# Reading the interface between a minibinder and a bacterial repressor

The starting design is a 73-residue helical minibinder that lays its first and third helices against a transcriptional repressor from a Tissierellia bacterium. All structures and binding effects described here are computed, and none has been measured.

Target sequence: MPLAQADILEALRWSGYKLTGPRLRVIKALIINHDKHLTVEELYDDINREDPPIGLATVYRTLNLLYELAVVTKLELGDGFDRYELADSSDHQHHHLLCSRCGSIIEVKEDFLDELEERLQRDYGFHVTGHHVKFYGLCQACYRK

Starting design: DEEYEDDEEENRRLFAEIMILLLERYREEEKDRGNPEVVERIERMIEMVRELPGGDEEAFEEIVDEVLELFRQ

From binder helix 1, F15, I18, L21 and L22 cover a largely hydrophobic surface that includes target L9, L12, L24, I27 and I31. Helix 3 sets L68 and F71 beside target A6 and L9, and forms salt bridges with target E10 and R13. Each trial alters the baseline, meaning the best design so far.

## Trial 1: E61V/L68K

In helix 3, binder E61 pairs with target R13 and hydrogen-bonds to target Y17, while L68 rests on target A6, L9 and E10. What happens when one loses a charge and the other gains one?

Result: Predicted binding is about the same, and the baseline stays. V61 only grazes target R13. K68 keeps contact with target L9 and forms a salt bridge to E10, but approaches the like charge of R13. Gains and losses may cancel.

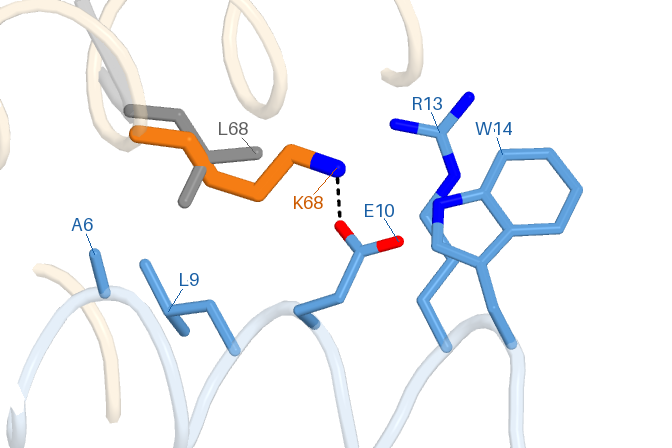
L68K near target L9, E10 and R13, with the old side chain gray, the new one orange and target residues blue. Only one of the repeated predictions is pictured each time, with dashes for its possible hydrogen bonds; some don't hold up in repeat predictions, and the text doesn't count them.

## Trial 2: I18R

Binder I18, midway along helix 1, nestles against target L24, I27 and K28. How does arginine fare here?

Result: The modelled interaction gets far weaker, and no reliable binding arrangement emerges. This hydrophobic site probably resists burying a charge, especially a positive one beside target K28.

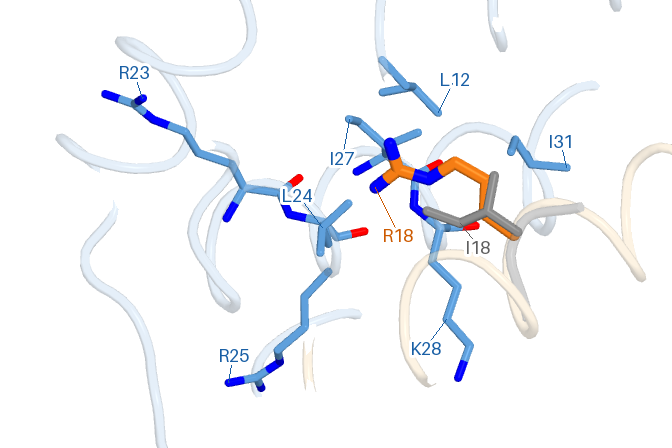
I18R overlaid on the earlier pose, among target L24, I27 and K28.

## Trial 3: R72K

At the end of helix 3, binder R72 touches target A6 and pairs with target E10. Does it matter which residue supplies the positive charge?

Result: The modelled interaction is essentially unchanged, so R72 stays. Lysine loses the contact with target A6 but preserves the salt bridge, suggesting that either positive side chain serves.

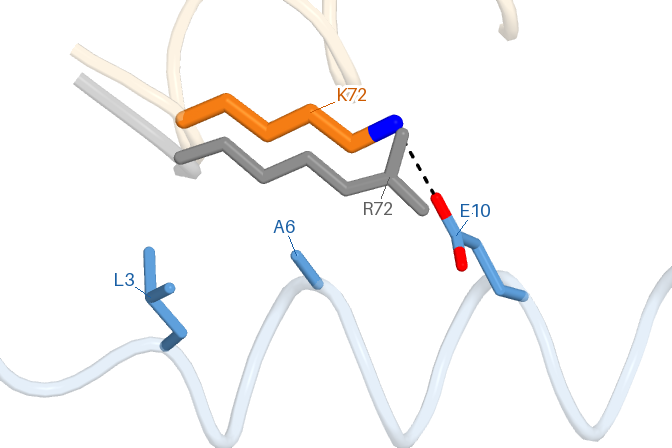
R72K beside target A6 and E10.

## Trial 4: R25S/F71L

Binder R25 in helix 1 touches target L3 and H34 and pairs with target D35. F71 in helix 3 covers target Q5, A6 and L9. What follows from shrinking both?

Result: The pair is predicted to boost binding and becomes the baseline. S25 trades the arginine's contacts for a hydrogen bond to target Q5, L71 keeps the phenylalanine's partners, and binder L22 gains target L9. Smaller side chains may let the helices settle better, though neither substitution can be credited alone.

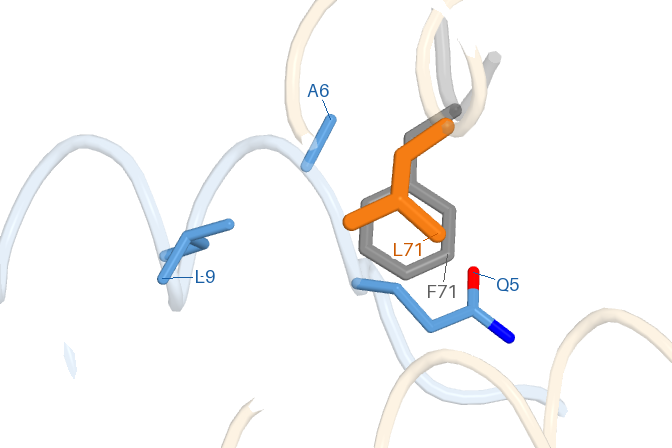
F71L against target Q5, A6 and L9.

## Trial 5: L68I

Binder L68 now lies against target L9 and E10. What does moving its branch point next to the backbone do?

Result: The substitution is predicted to diminish binding. I68 has the same partners, but binder F15 exchanges target L12 for L19, and binder L14 and L22 lose target G21 and I8, respectively. The altered shape may disturb the seating of helix 1.

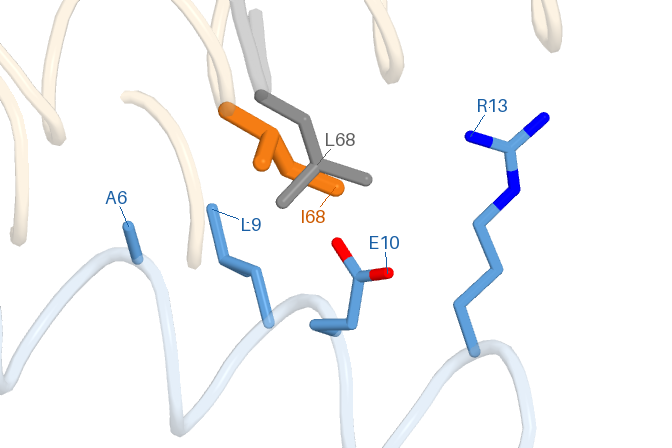
L68I beside target L9 and E10.

## Trial 6: E2T

Binder E2, in the N-terminal loop, forms a salt bridge with target R61. How does a neutral threonine compare?

Result: Predicted binding holds steady, and the baseline is retained. T2 makes no lasting contact with the target, so this peripheral salt bridge probably contributes little.

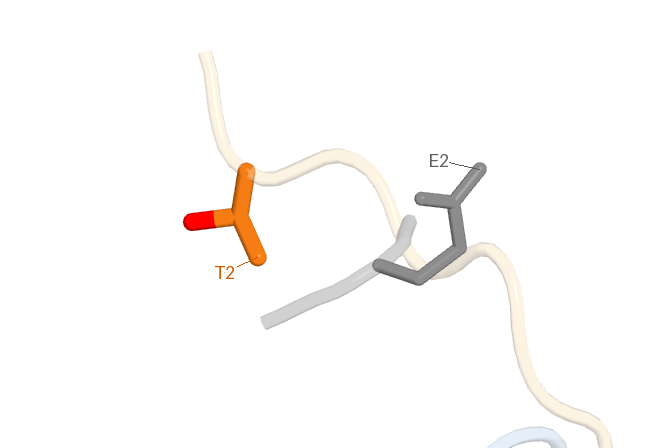
E2T with the old binder overlaid on the new pose and no target residue near enough to draw.

## Trial 7: S25Q/E29Q

In helix 1, binder S25 and E29 both hydrogen-bond to target Q5, and E29 also touches target P2. What do glutamines make of these positions?

Result: The modelled interaction gets weaker. Q25 reaches target L3 and hydrogen-bonds to target H34 and the I31 backbone, while Q29 keeps only target P2. The new bonds apparently do not repay the loss of target Q5, or of binder L21's contact with target I31.

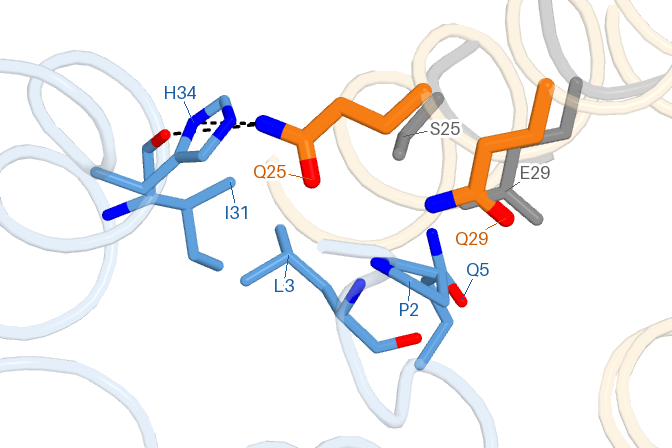
S25Q/E29Q near target P2, Q5, I31 and H34.

## Trial 8: F15Y

The ring of binder F15, in helix 1, sits against target L9, L12 and R13. What difference does a hydroxyl make?

Result: There is little predicted difference in binding, and F15 stays. Y15 loses target R13 but still meets L9 and L12, suggesting that the ring's hydrophobic contacts are what matter.

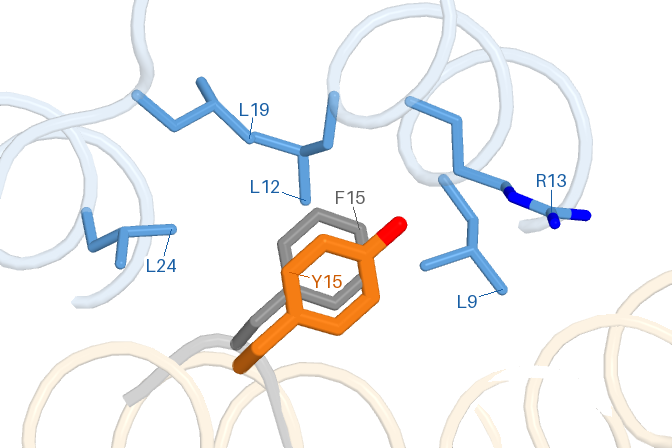
F15Y among target L9, L12 and R13.

## Trial 9: I18E/L22Y

Binder I18 contacts target L24, I27 and K28. One turn along, L22 meets target Q5, I8, L9 and I31. How does this surface receive an acid and an aromatic ring?

Result: The pair is predicted to diminish binding greatly, leaving no trustworthy model of the complex. Burying a charge at position 18 is a likely cause, as with arginine, although tyrosine may add crowding.

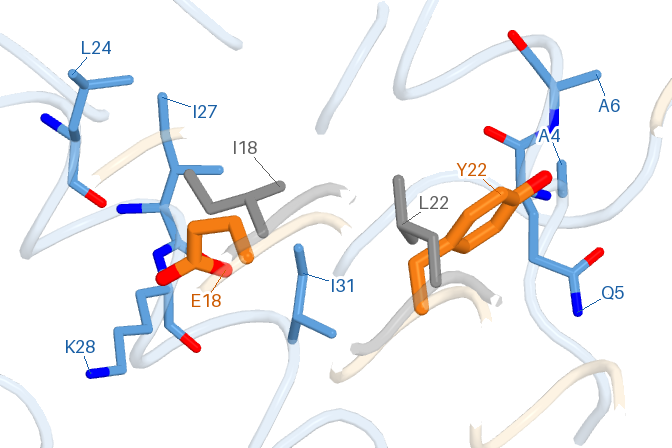
I18E/L22Y overlaid on the earlier pose, near target Q5, L24, I27, K28 and I31.

## Trial 10: Y26N/V67M

Binder Y26 in helix 1 just brushes target Q5, and V67 in helix 3 touches target L9. What if the first shrinks and the second lengthens?

Result: The modelled interaction becomes much weaker. N26 touches target M1 and hydrogen-bonds to Q5, and M67 retains target L9. However, binder M19, L22 and S25 lose target L9, I8 and Q5, respectively. Either substitution might upset how the binder's helices fit together.

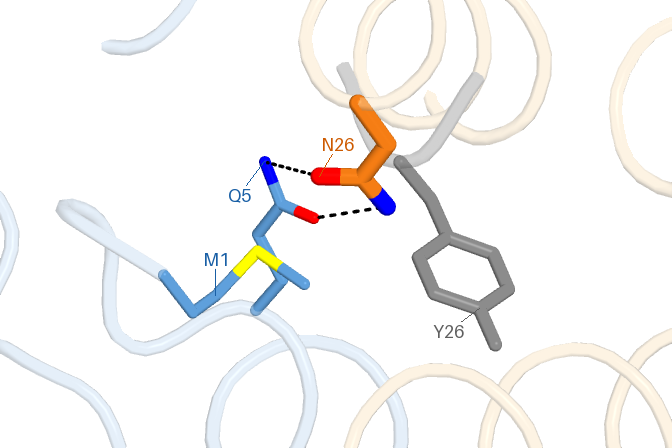
Y26N near target M1 and Q5.

## Trial 11: D1W/L71Q

The binder's terminal D1 pairs with target R23, while L71 covers target Q5, A6 and L9. What comes of a bulky terminus and a polar position 71?

Result: Together they are predicted to diminish binding. W1 merely skims target R61. Q71 hydrogen-bonds to target Q5 but gives up the leucine's packing, and binder F15 and L68 also lose target L9. Uncovering that leucine plausibly hurts, though the lost salt bridge may contribute.

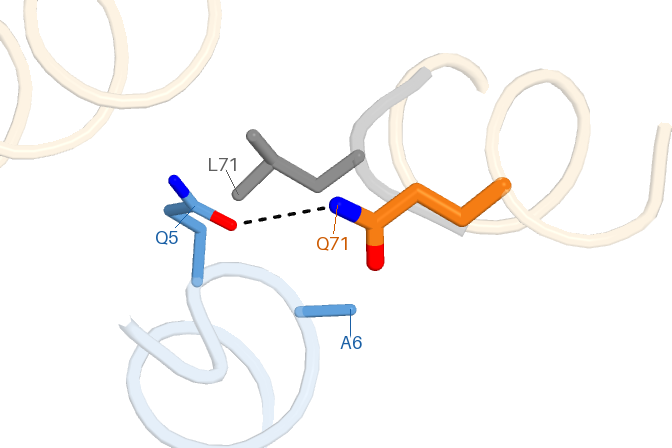
L71Q beside target Q5 and A6, with the old binder overlaid on the new pose.

## Trial 12: D1R/F15V

Binder D1 pairs with target R23, and F15 spans target L9, L12 and R13. What happens when the charge reverses and the ring gives way to valine?

Result: The modelled interaction weakens. R1 finds no stable partner, and V15 touches only target Y17. Valine is probably too short to fill the space that phenylalanine and tyrosine occupy, but its effect is not isolated.

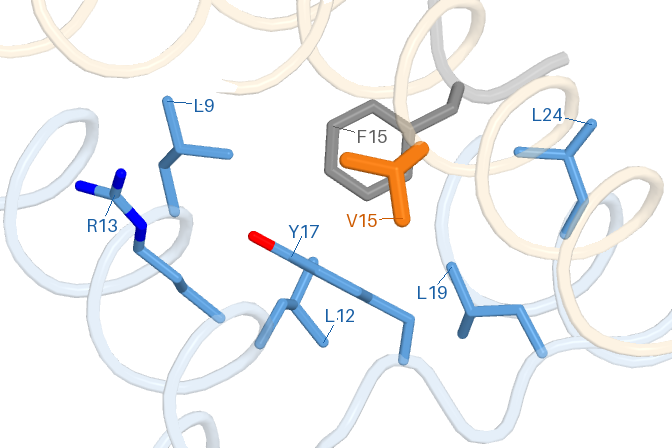
F15V among target L9, L12, R13 and Y17.

## Trial 13: L14Y

Binder L14, in helix 1, touches target G21, L24 and R25, where a target helix emerges from a loop. How does tyrosine suit this corner?

Result: The modelled interaction gets stronger, and L14Y joins the baseline. The binder shifts, with Y14 lying along target L19, T20, G21 and L24. Binder F15 gains target L19 and binder N11 hydrogen-bonds to its backbone, while binder E17 loses its salt bridge to target K28. The broad ring likely helps by extending the interface over the loop.

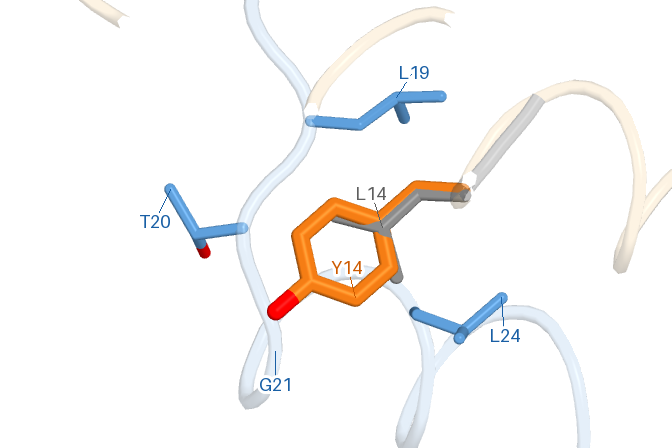
L14Y against target L19, T20, G21 and L24, with the old binder overlaid on the new pose.

## Trial 14: I18W

Binder I18 now sits among target L12, L19, L24 and I27. What does a much larger hydrophobic side chain do here?

Result: Tryptophan is predicted to diminish binding sharply. W18 newly reaches target I8, L9 and I31, but binder L21 loses target I31, binder L22 loses target I8, and N11's bond to the target loop disappears. The ring seems to win its contacts by displacing its neighbours.

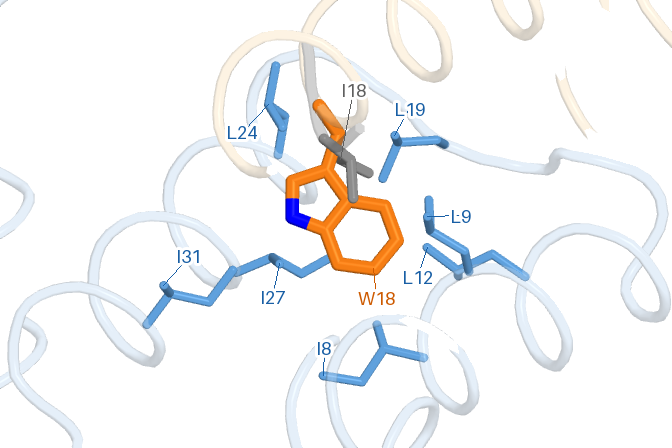
I18W among target I8, L9, L12, L24, I27 and I31.

## Trial 15: S25M/E29Q

Binder S25 and E29 share target Q5 as a hydrogen-bond partner, and E29 also touches target P2 and bonds to the L3 backbone. How do methionine and glutamine compare?

Result: The modelled interaction is weaker. M25 lies against target Q5, I31 and H34 without a hydrogen bond. Q29 keeps target Q5 and touches M1, but loses P2 and L3. Lost hydrogen bonds may be responsible, and because trial 7 also includes E29Q, position 25 cannot be singled out.

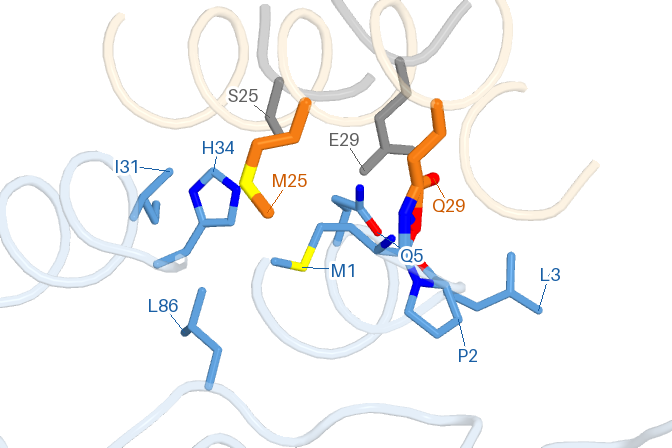
S25M/E29Q near target M1, P2, L3, Q5, I31 and H34.

## Trial 16: L21V

Binder L21, in helix 1, leans on target K28 and I31. What is the effect of shortening it?

Result: This substitution is predicted to diminish binding greatly. V21 keeps the same partners, yet binder I18, L22 and E29 lose target L12, I8 and the L3 backbone, respectively. Valine's shorter reach and lower helix propensity may matter, but its own contacts do not explain so large a drop.

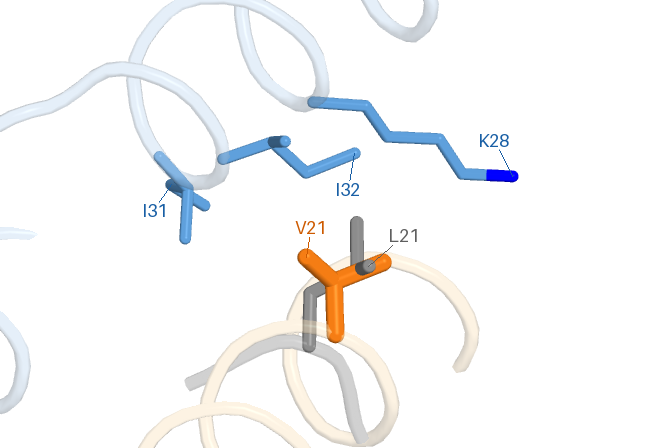
L21V beside target K28, I31 and I32.

## Trial 17: L21V/S25M

Binder L21 meets target K28 and I31, and S25 hydrogen-bonds to target Q5. What happens when the shorter valine comes with a longer neighbour one turn away?

Result: The modelled interaction gets far weaker. V21 retains its partners, M25 touches only target H34, and binder E29 loses its bond to target L3. Since L21V alone causes a large drop, it probably accounts for much of this one.

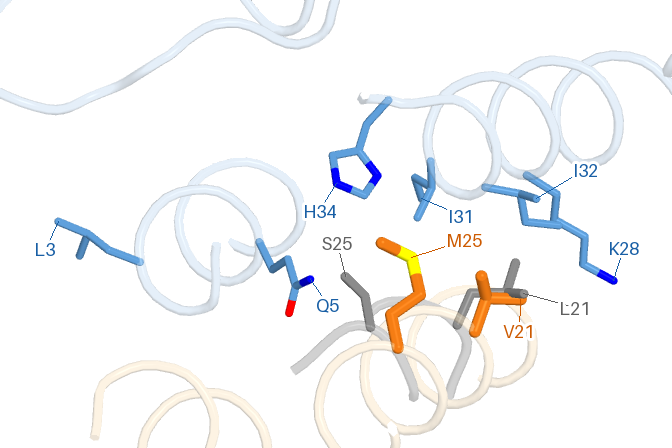
L21V/S25M near target Q5, K28, I31 and H34.

## The final design: L14Y/R25S/F71L

The best design is the baseline from trial 13, which is predicted to bind far better than the start and has a confidently modelled interface.

Final design: DEEYEDDEEENRRYFAEIMILLLESYREEEKDRGNPEVVERIERMIEMVRELPGGDEEAFEEIVDEVLELLRQ

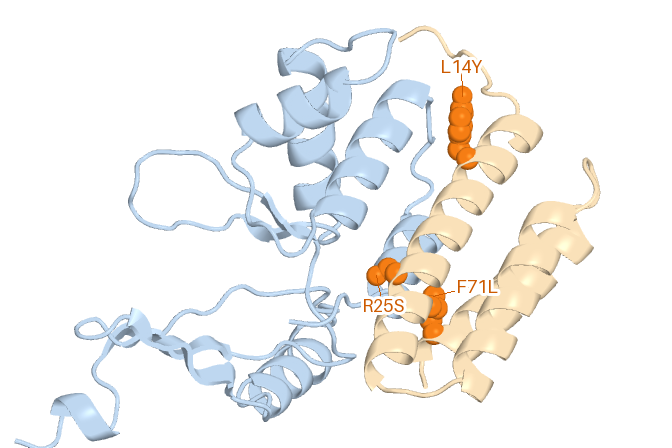
The final complex, with the target pale blue, the binder pale orange and the L14Y/R25S/F71L side chains as orange spheres.

## What this target wants from a binder

The predictions favor a closely fitted hydrophobic face on binder helix 1: an aromatic ring at 15, isoleucine at 18 and leucines at 21 and 22, with tyrosine at 14 extending onto the target loop. Farther along, they favor S25 and E29, which hydrogen-bond to the target's N-terminal region, although these positions change only in paired trials.

On helix 3, the favored design has leucines at 68 and 71, acids at 61 and 65 facing target R13, and a positive residue at 72 facing target E10. These charged edges appear more forgiving than the core.

The predictions argue against charge or great bulk at binder position 18, valine at 21 and isoleucine at 68. With less certainty, they also disfavor a small residue at 15, a polar one at 71, E29Q and Y26N/V67M. A side chain's new contacts are best judged alongside those its neighbours lose.